# Changing a minibinder against a PTS EIIB domain

A phenylalanine stood out on the target helix at the binding site, with a methionine, a threonine and a leucine along the same face and charged residues at either end. The target was a PTS EIIB type-4 domain-containing protein from Erysipelotrichales, and the binder was a helical minibinder of 72 residues. All structures and binding outcomes here were computed, and none was measured at the bench.

Target sequence: MITLFRIDDRLLHGQVARSWTRRYRINKIIIINNEVANDEFSKMTLCLAKPKEVELKFSEVNKCAQLLYACEQSQERVMCIVNSFSDANLVIPYIPRIKTINIGGLRNKGEKNVIQITGAVILCKKDIQIAHQWFQQEIEVEIRQIPGEKELKLKEVLRNEKDIDCSSHA

Starting binder: QKSSDDTEEIMEIVQKILKILMKDFGIDDDDYDEILEDIKEYVENEGDGDELVERMESLRKTYKEKFEQKKQ

Co-folded model of the target and the binder:
């Protein structure tokens, strides 16, 4: 069962991954990313960040459906990680029971007209459009790096914060 | 601090990573031995997996650039 769905621009990093796997008793992590899934160096390097006793699997975005279907039918406790809102939006249809998307970090878009939500989370206009689609599907979007932090609800931040909308006019 | 068993497991993964870099970009035997020794010392003292990931990515960038310059 997909227990946690996380967006993180670093994908897997050890200290943060260990806290989440401990909190939800995760026994499998699936990284869904086209570049990583096709790169043996990146796959082996991410194994260095893997928590002990947790299985790490990789998939391309457009080839993840069967893997996610199997996870939803299993007794495994699975964490799924992508590195963007766009990839998350392509993957979410294969997780029909999803209720919450966690955002850990999303910093270096290189785009103009971004909104800085936290020190670790910067969203572009396209990300915000996708988030609104998820709100319409009654999917909660939380921002926190680790389970012990107080979650920040993206829907509330975007509704209440005209001051954190686009800070760049270039 | 990591145990000696954990260090050996990490260094096995690091060796596989370096073999990938040798295959793709070329690393001579002297550089390979020096890199392994530096990483082993780091793992024994620090053990931070995130830092180790960054070191592997930096090595890839360095040797990819050297390989491409030689190919030119």
């Amino acid at each position: 069962m997909i227990t946690l769905f996380r967006i993180d621009d670093r994908l897997l990093h050890g200290q943060v991954a260990r806290s989440w796997t401990r909190r939800y008793r995760i026994n499998k992590i699936i990284i869904i990313n086209n570049e990583v899934a096709n790169d043996e160096f990146s796959k082996m390097t991410l194994c260095l960040a893997k928590p002990k006793e947790v299985e790490l699997k990789f998939s391309e975005v457009n080839k993840c459906a069967q893997l996610l279907y199997a996870c939803e039918q299993s007794q495994e406790r699975v964490m799924c990680i992508v590195n963007s809102f766009s990839d998350a939006n392509l993957v979410i249809p294969y997780i029909p029971r999803i209720k919450t998307i966690n955002i850990g970090g999303l910093r270096n878009k290189g785009e103009k007209n971004v909104i800085q939500i936290t020190g670790a989370v910067i969203l572009c206009k396209k990300d915000i459009q996708i988030a609104h689609q998820w709100f319409q599907q009654e999917i909660e979007v939380e921002i926190r790096q680790i389970p012990g932090e107080k979650e920040l609800k993206l829907k509330e931040v975007l509704r209440n914060e005209k001051d954190i909308d686009c800070s760049s006019h270039a | 601090q990591k145990s000696s068993d954990d260090t050996e497991e990490i260094m096995e993964i690091v060796q596989k990573i370096l073999k990938i870099l040798m295959k793709d970009f070329g690393i001579d035997d002297d550089d390979y031995d020096e890199i392994l020794e530096d990483i082993k010392e780091y793992v024994e003292n620090e053990g931070d997996g995130d830092e180790l990931v960054e070191r592997m990515e930096s090595l890839r960038k360095t040797y990819k650039e050297k390989f491409e310059q030689k190919k030119q």

At the start, the binder's helix 1 laid Ile13, Val14, Lys16, Ile17, Ile20 and Leu21 along the target helix, while its Asp6 paired with target Lys52. Binder helix 3 contributed Asp50, Val53, Met56 and Arg60. Each round changed the best design so far.

## Round 1: D6Y/V14W/D48T/M56T

Once the binder acquired D6Y/V14W/D48T/M56T, the complex was predicted to be far less stable. In helix 3, Met56 had rested against target Phe41 and Thr45, which the shorter threonine hardly reached. Tyr6 gave up the salt bridge to target Lys52, Trp14 stayed on target Leu48, and binder loop position 48 made no lasting contact either way. Thinner packing at position 56 was a plausible cause, though no change was isolated.

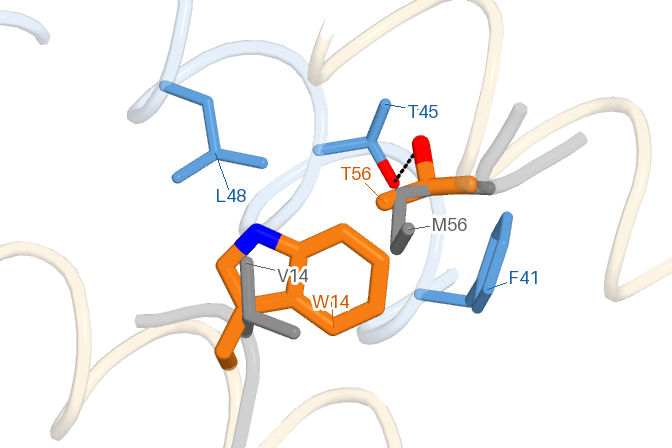
M56T and V14W near target Phe41, Thr45 and Leu48, with old side chains gray, new ones orange and target residues blue. Throughout, dashed lines are the polar contacts of just the one model drawn; a bond that most other predictions lack is treated as absent in the text.

## Round 2: D6L/I17P/E54D/E57G

With D6L/I17P/E54D/E57G, the binder ranked below the starting design in predicted binding. Ile17 had spanned target Phe41, Met44, Thr45 and Leu48, whereas proline kept only the first two. Leu6 lost the pairing with target Lys52, although Asp54 gained one with target Arg10. Proline and glycine both tend to destabilize helices, so helices 1 and 3 may each have suffered.

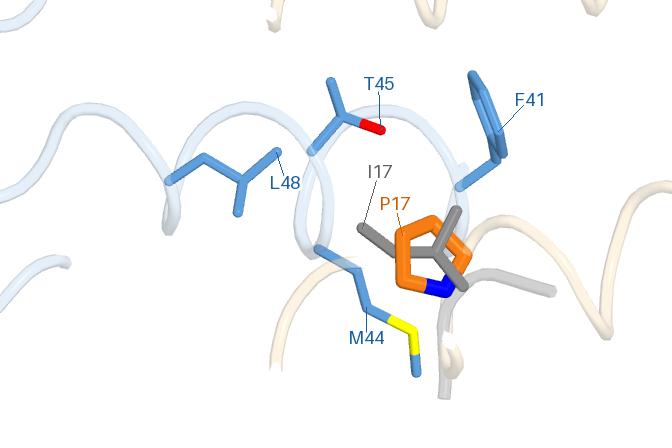
I17P beside target Phe41, Met44, Thr45 and Leu48.

## Round 3: I10V/V53Y/M56N/R60L

Versus the starting design, I10V/V53Y/M56N/R60L was predicted to bind far worse. The variant could not be placed reliably on the target, so its contacts explained nothing. Three helix 3 residues had been replaced together: Val53 on target Thr45, Met56 on target Phe41 and Thr45, and Arg60 on target Asp39 and Phe41. Binder Ile10 had only grazed target Leu48.

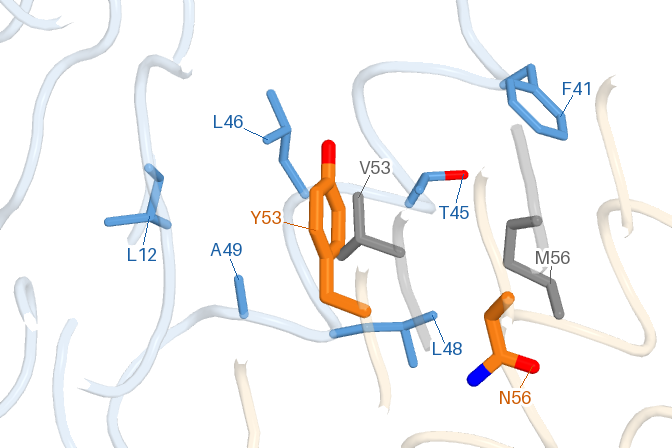
V53Y and M56N, laid onto the earlier design's pose, near target Phe41, Thr45, Leu48 and Ala49.

## Round 4: R60L

Next to the starting design, the R60L variant bound far worse in the prediction. This change alone left the binder's placement uncertain. Arg60 had done two jobs, forming a salt bridge with target Asp39 and lying against target Phe41. Leucine offered hydrophobic surface but neither the charge nor the reach, suggesting that arginine anchored this end of the interface.

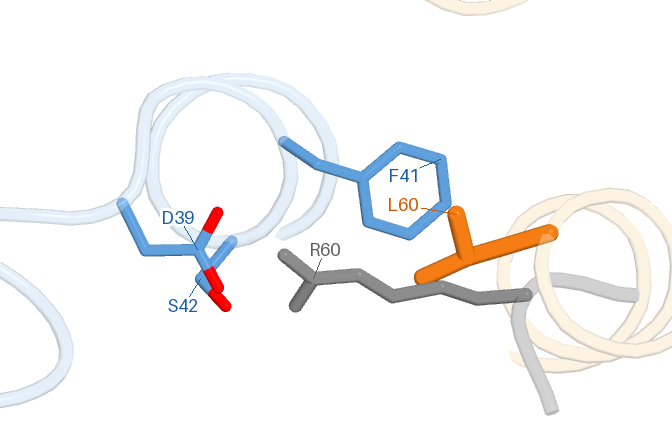
R60L beside target Asp39, Phe41 and Ser42.

## Round 5: D6Q/V14I/V53I/E54D

Upon D6Q/V14I/V53I/E54D, the modelled complex formed about as readily, and the changes were not kept. Ile53 extended valine's contact with target Thr45 to Leu48 and Ala49, while binder Ile14 drew back from that leucine. Asp54 only brushed target Arg10, and Gln6 lost the bridge to target Lys52. Gains and losses may have cancelled, or each may have mattered little.

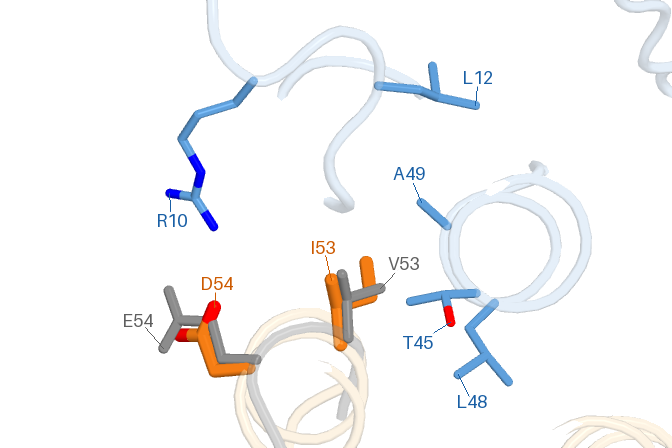
V53I and E54D near target Arg10, Thr45, Leu48 and Ala49.

## Round 6: V14A/L21I/D38N/R60Y

V14A/L21I/D38N/R60Y rendered the binder far less potent in computed binding. Tyr60 and Ile21 still met target Phe41, but the salt bridge to target Asp39 was gone. Ala14 no longer reached target Leu48, and binder Met56 came off target Phe41 and Thr45. Position 38, in helix 2, stayed out of contact. The result fitted a need for arginine at position 60, though the lost packing could have contributed.

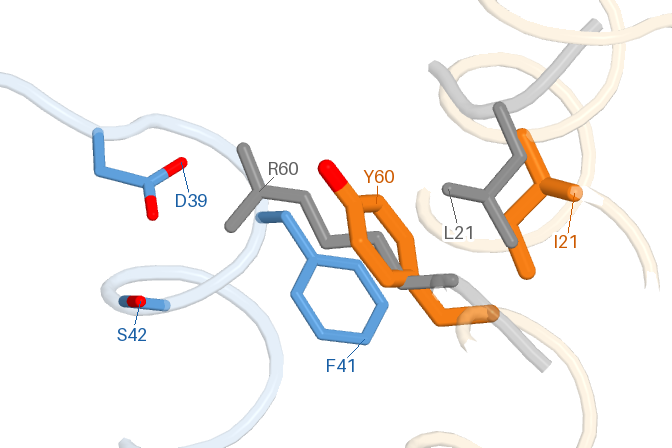
R60Y and L21I near target Asp39, Phe41 and Ser42.

## Round 7: E9Y

When the binder acquired E9Y, the complex was predicted to be more stable. Glu9, early in helix 1, had made no lasting target contact. Tyrosine hydrogen-bonded to target Lys50 and lay against target Lys52, in the loop beyond the helix. A ring suits lysine's long hydrocarbon stem, and this new foothold apparently outweighed binder Met56 leaving target Thr45. E9Y was carried forward.

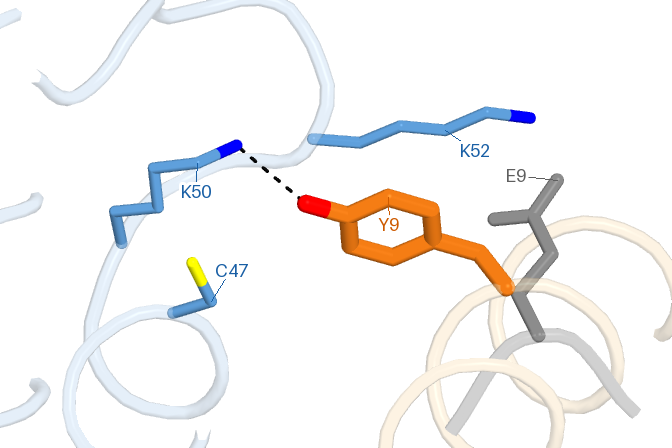
E9Y beside target Cys47, Lys50 and Lys52.

## Round 8: D6E

With D6E, the binder ranked alongside the best design so far in predicted binding. In the presence of Tyr9, Asp6 only skimmed target Lys52, and the longer glutamate found no steady partner. Position 6 seemed to contribute little by then, and aspartate stayed.

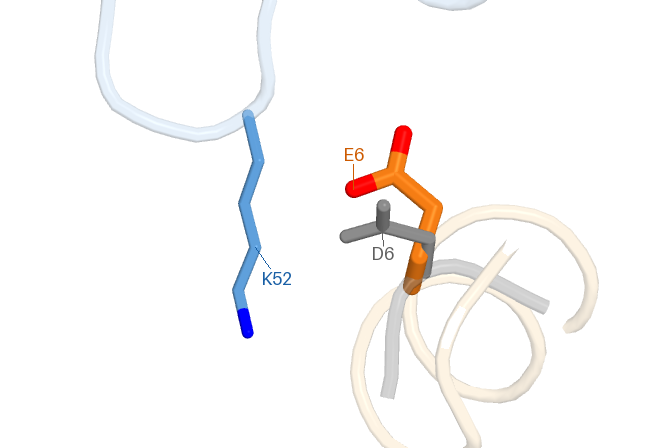
D6E near target Lys52.

## Round 9: K16R/I20M/D50L/R60I

Versus the best design so far, K16R/I20M/D50L/R60I was computed to bind far worse. Two polar links disappeared: Ile60 could not pair with target Asp39, and Leu50, though still against target His13, lost the hydrogen bond to the backbone of target Gly14. Arg16 remained on target Met44, while Met20 left it. Several hydrophobic contacts appeared elsewhere, including binder Phe25 on target Phe41, but apparently could not compensate.

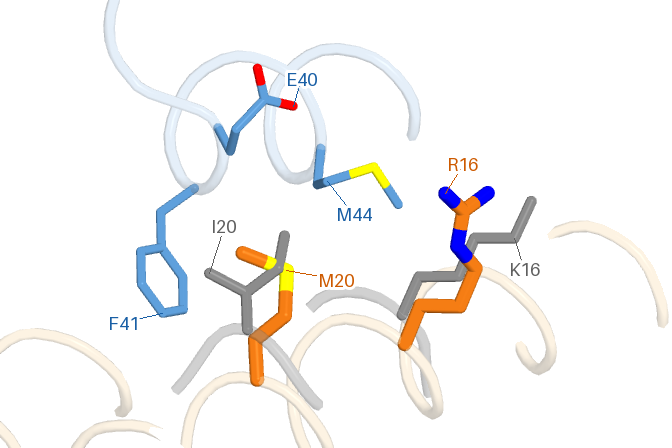
I20M and K16R near target Glu40, Phe41 and Met44.

## Round 10: E57K

Next to the best design so far, the E57K variant was expected to bind about equally well. Glu57, in helix 3, had leaned on target Phe41, which lysine scarcely touched. Tolerance of the reversal suggested that charge mattered little here. Glu57 was retained.

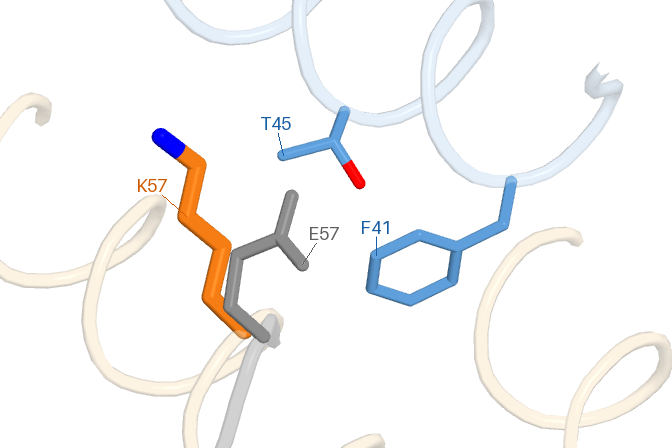
E57K beside target Phe41 and Thr45.

## Round 11: I10Q/I17A/G49V/M56L

Upon I10Q/I17A/G49V/M56L, the complex was predicted to form more readily. Target Leu48 gained packing from Gln10 and Val14 in helix 1 and from Val49 in helix 3. Ala17 kept target Phe41 and Met44 but gave up Thr45 and Leu48. Leu56 sat on target Thr45 where methionine had met Phe41, and binder Glu57 hydrogen-bonded to that threonine. Tyr9 added a hydrogen bond to the backbone of target Cys47.

The small alanine may have let the helices settle differently while valine supplied surface that glycine lacked, but no single change could be credited. All four were carried forward.

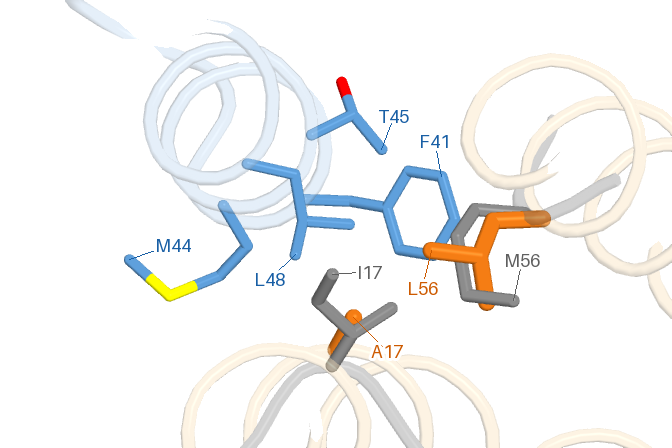
I17A and M56L near target Phe41, Met44, Thr45 and Leu48.

## Round 12: D6E

D6E rendered the updated binder neither more nor less potent in computed binding. Asp6 now had no lasting target contact, and glutamate only grazed target Lys50 and Lys52. Nearby opposite charges produced no salt bridge, and the change was dropped.

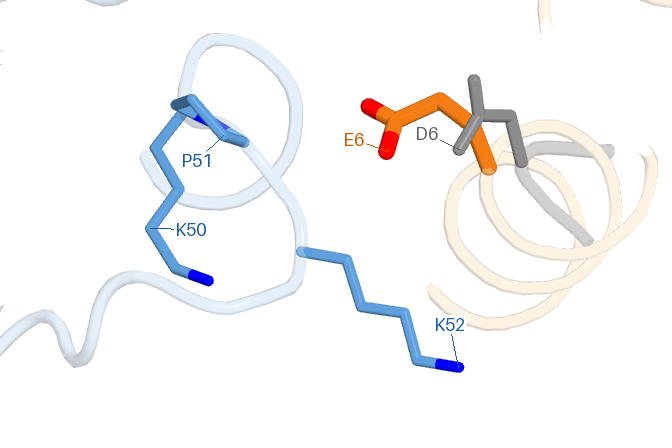
D6E near target Lys50, Pro51 and Lys52.

## Round 13: L21I

After the binder acquired L21I, the modelled complex was about as stable as before. Both isomers lay against target Phe41 from helix 1, so either hydrophobic shape seemed adequate. Ala17 lost contact with target Met44, and Glu57 lost its hydrogen bond to target Thr45, with no evident cost. Leu21 stayed.

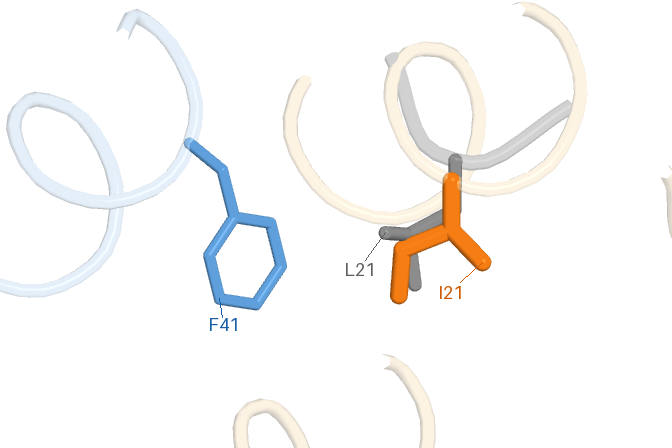
L21I beside target Phe41.

## Round 14: Y9W/A17V/I20M/R60K

With Y9W/A17V/I20M/R60K, the binder fell below the best design so far in predicted binding. Trp9 lay against target Lys50 and Lys52 but made neither of tyrosine's hydrogen bonds. Lys60 kept target Phe41 yet, despite its charge, did not bridge to target Asp39. Val17 and Met20 preserved their predecessors' contacts, and binder Asp50 traded packing on target His13 for a salt bridge with Arg10. The missing polar links at positions 9 and 60 were plausible causes.

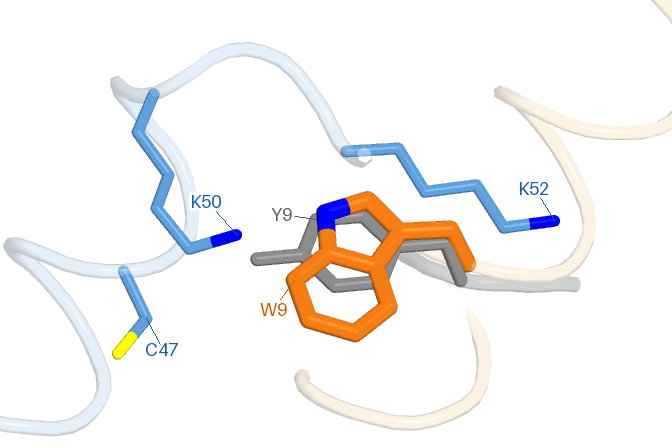
Y9W beside target Cys47, Lys50 and Lys52.

## Round 15: D5Q/V49D/L56F/E57F

Versus the best design so far, D5Q/V49D/L56F/E57F was predicted to bind worse. Asp49 left target Leu48 for Gly14 and a salt bridge with Arg18, and binder Val53 also came off that leucine. Both new phenylalanines covered target Phe41 and Thr45, but Glu57's hydrogen bond was lost. Position 5 remained peripheral. With so much gained, the contacts did not clearly explain the result, though the rings may have crowded helix 3.

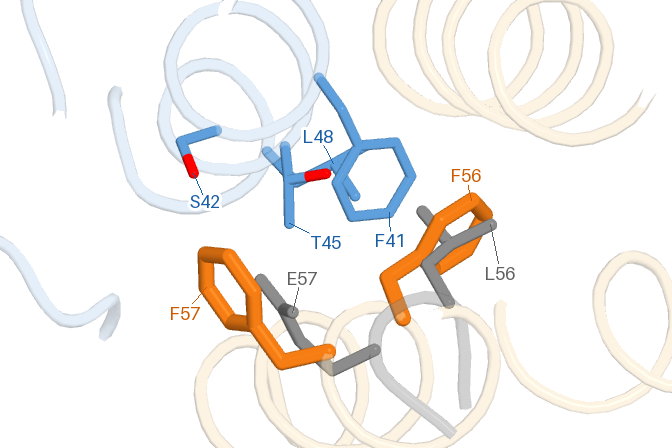
L56F and E57F near target Phe41, Ser42, Thr45 and Leu48.

## Round 16: A17K

Next to the best design so far, the A17K variant was expected to bind far worse. No reliable bound arrangement emerged. Ala17 had faced target Phe41 and Met44 at the hydrophobic centre of the interface, where a long, charged side chain probably found neither room nor water.

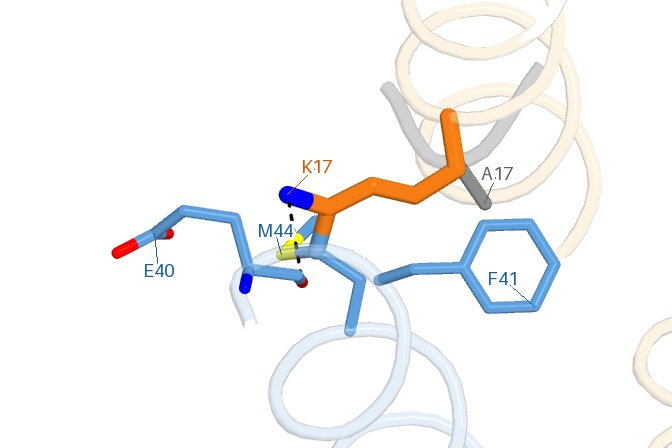
A17K near target Glu40, Phe41 and Met44.

## Round 17: A17W

Upon A17W, the modelled complex formed far less readily. Tryptophan kept target Phe41 and Met44 and added Thr45, while binder Ile20 shifted from target Glu40 to Met44. The contacts alone did not explain so large a loss. The bulky ring may have wedged the surfaces out of their earlier fit.

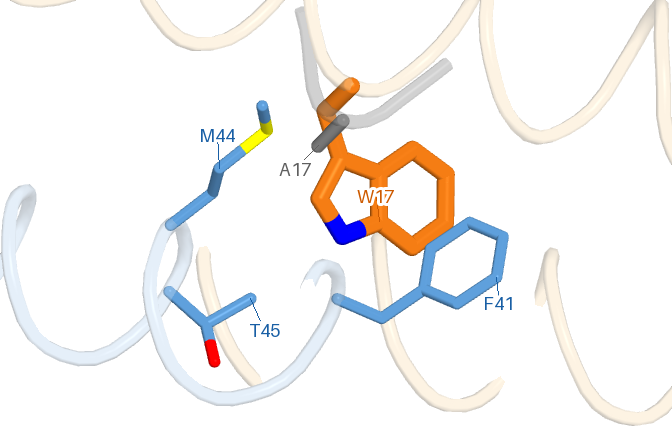
A17W beside target Phe41, Met44 and Thr45.

## The resulting design

The best design overall carried E9Y/I10Q/I17A/G49V/M56L, from rounds 7 and 11. It was predicted to bind better than the start, and its interface was modelled with confidence.

Final binder: QKSSDDTEYQMEIVQKALKILMKDFGIDDDDYDEILEDIKEYVENEGDVDELVERLESLRKTYKEKFEQKKQ

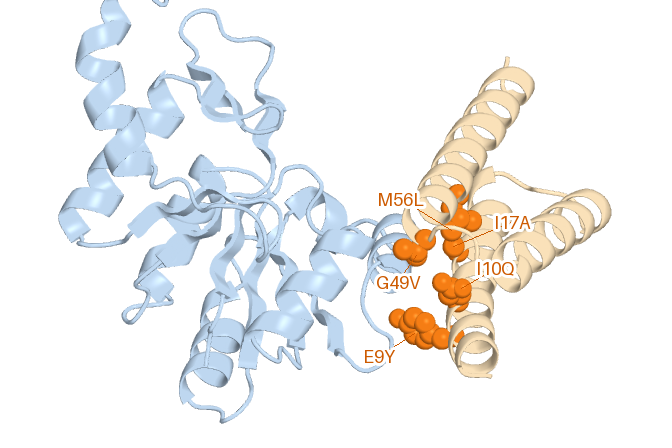
The whole final complex, with the target pale blue, the binder pale orange and side chains differing from the start as orange spheres.

## What this target wanted

The predictions favored a hydrophobic centre with polar anchors around it. The clearest anchor was binder Arg60, on target Asp39 and Phe41. Every variant replacing it fared worse, though only leucine was tested alone. At the other end, binder Tyr9 offered a ring and hydrogen bonds to target Cys47, Lys50 and Lys52. Binder Asp50 held target His13 and Gly14, but its contribution was never isolated.

Between the anchors, the favored design covered target Phe41, Met44, Thr45 and Leu48 mainly with aliphatic side chains: Ile13, Val14, Ala17, Ile20 and Leu21 from helix 1, helped by Gln10 and Lys16, and Val49, Leu52, Val53 and Leu56 from helix 3. The binder tolerated glutamate at 6, isoleucine at 21 and lysine at 57.

The predictions argued against lysine or tryptophan at binder position 17. On weaker evidence from combined changes, they also disfavored proline there, short polar residues at 56, and paired aromatic rings at 56 and 57. Added contacts alone did not ensure better predicted binding.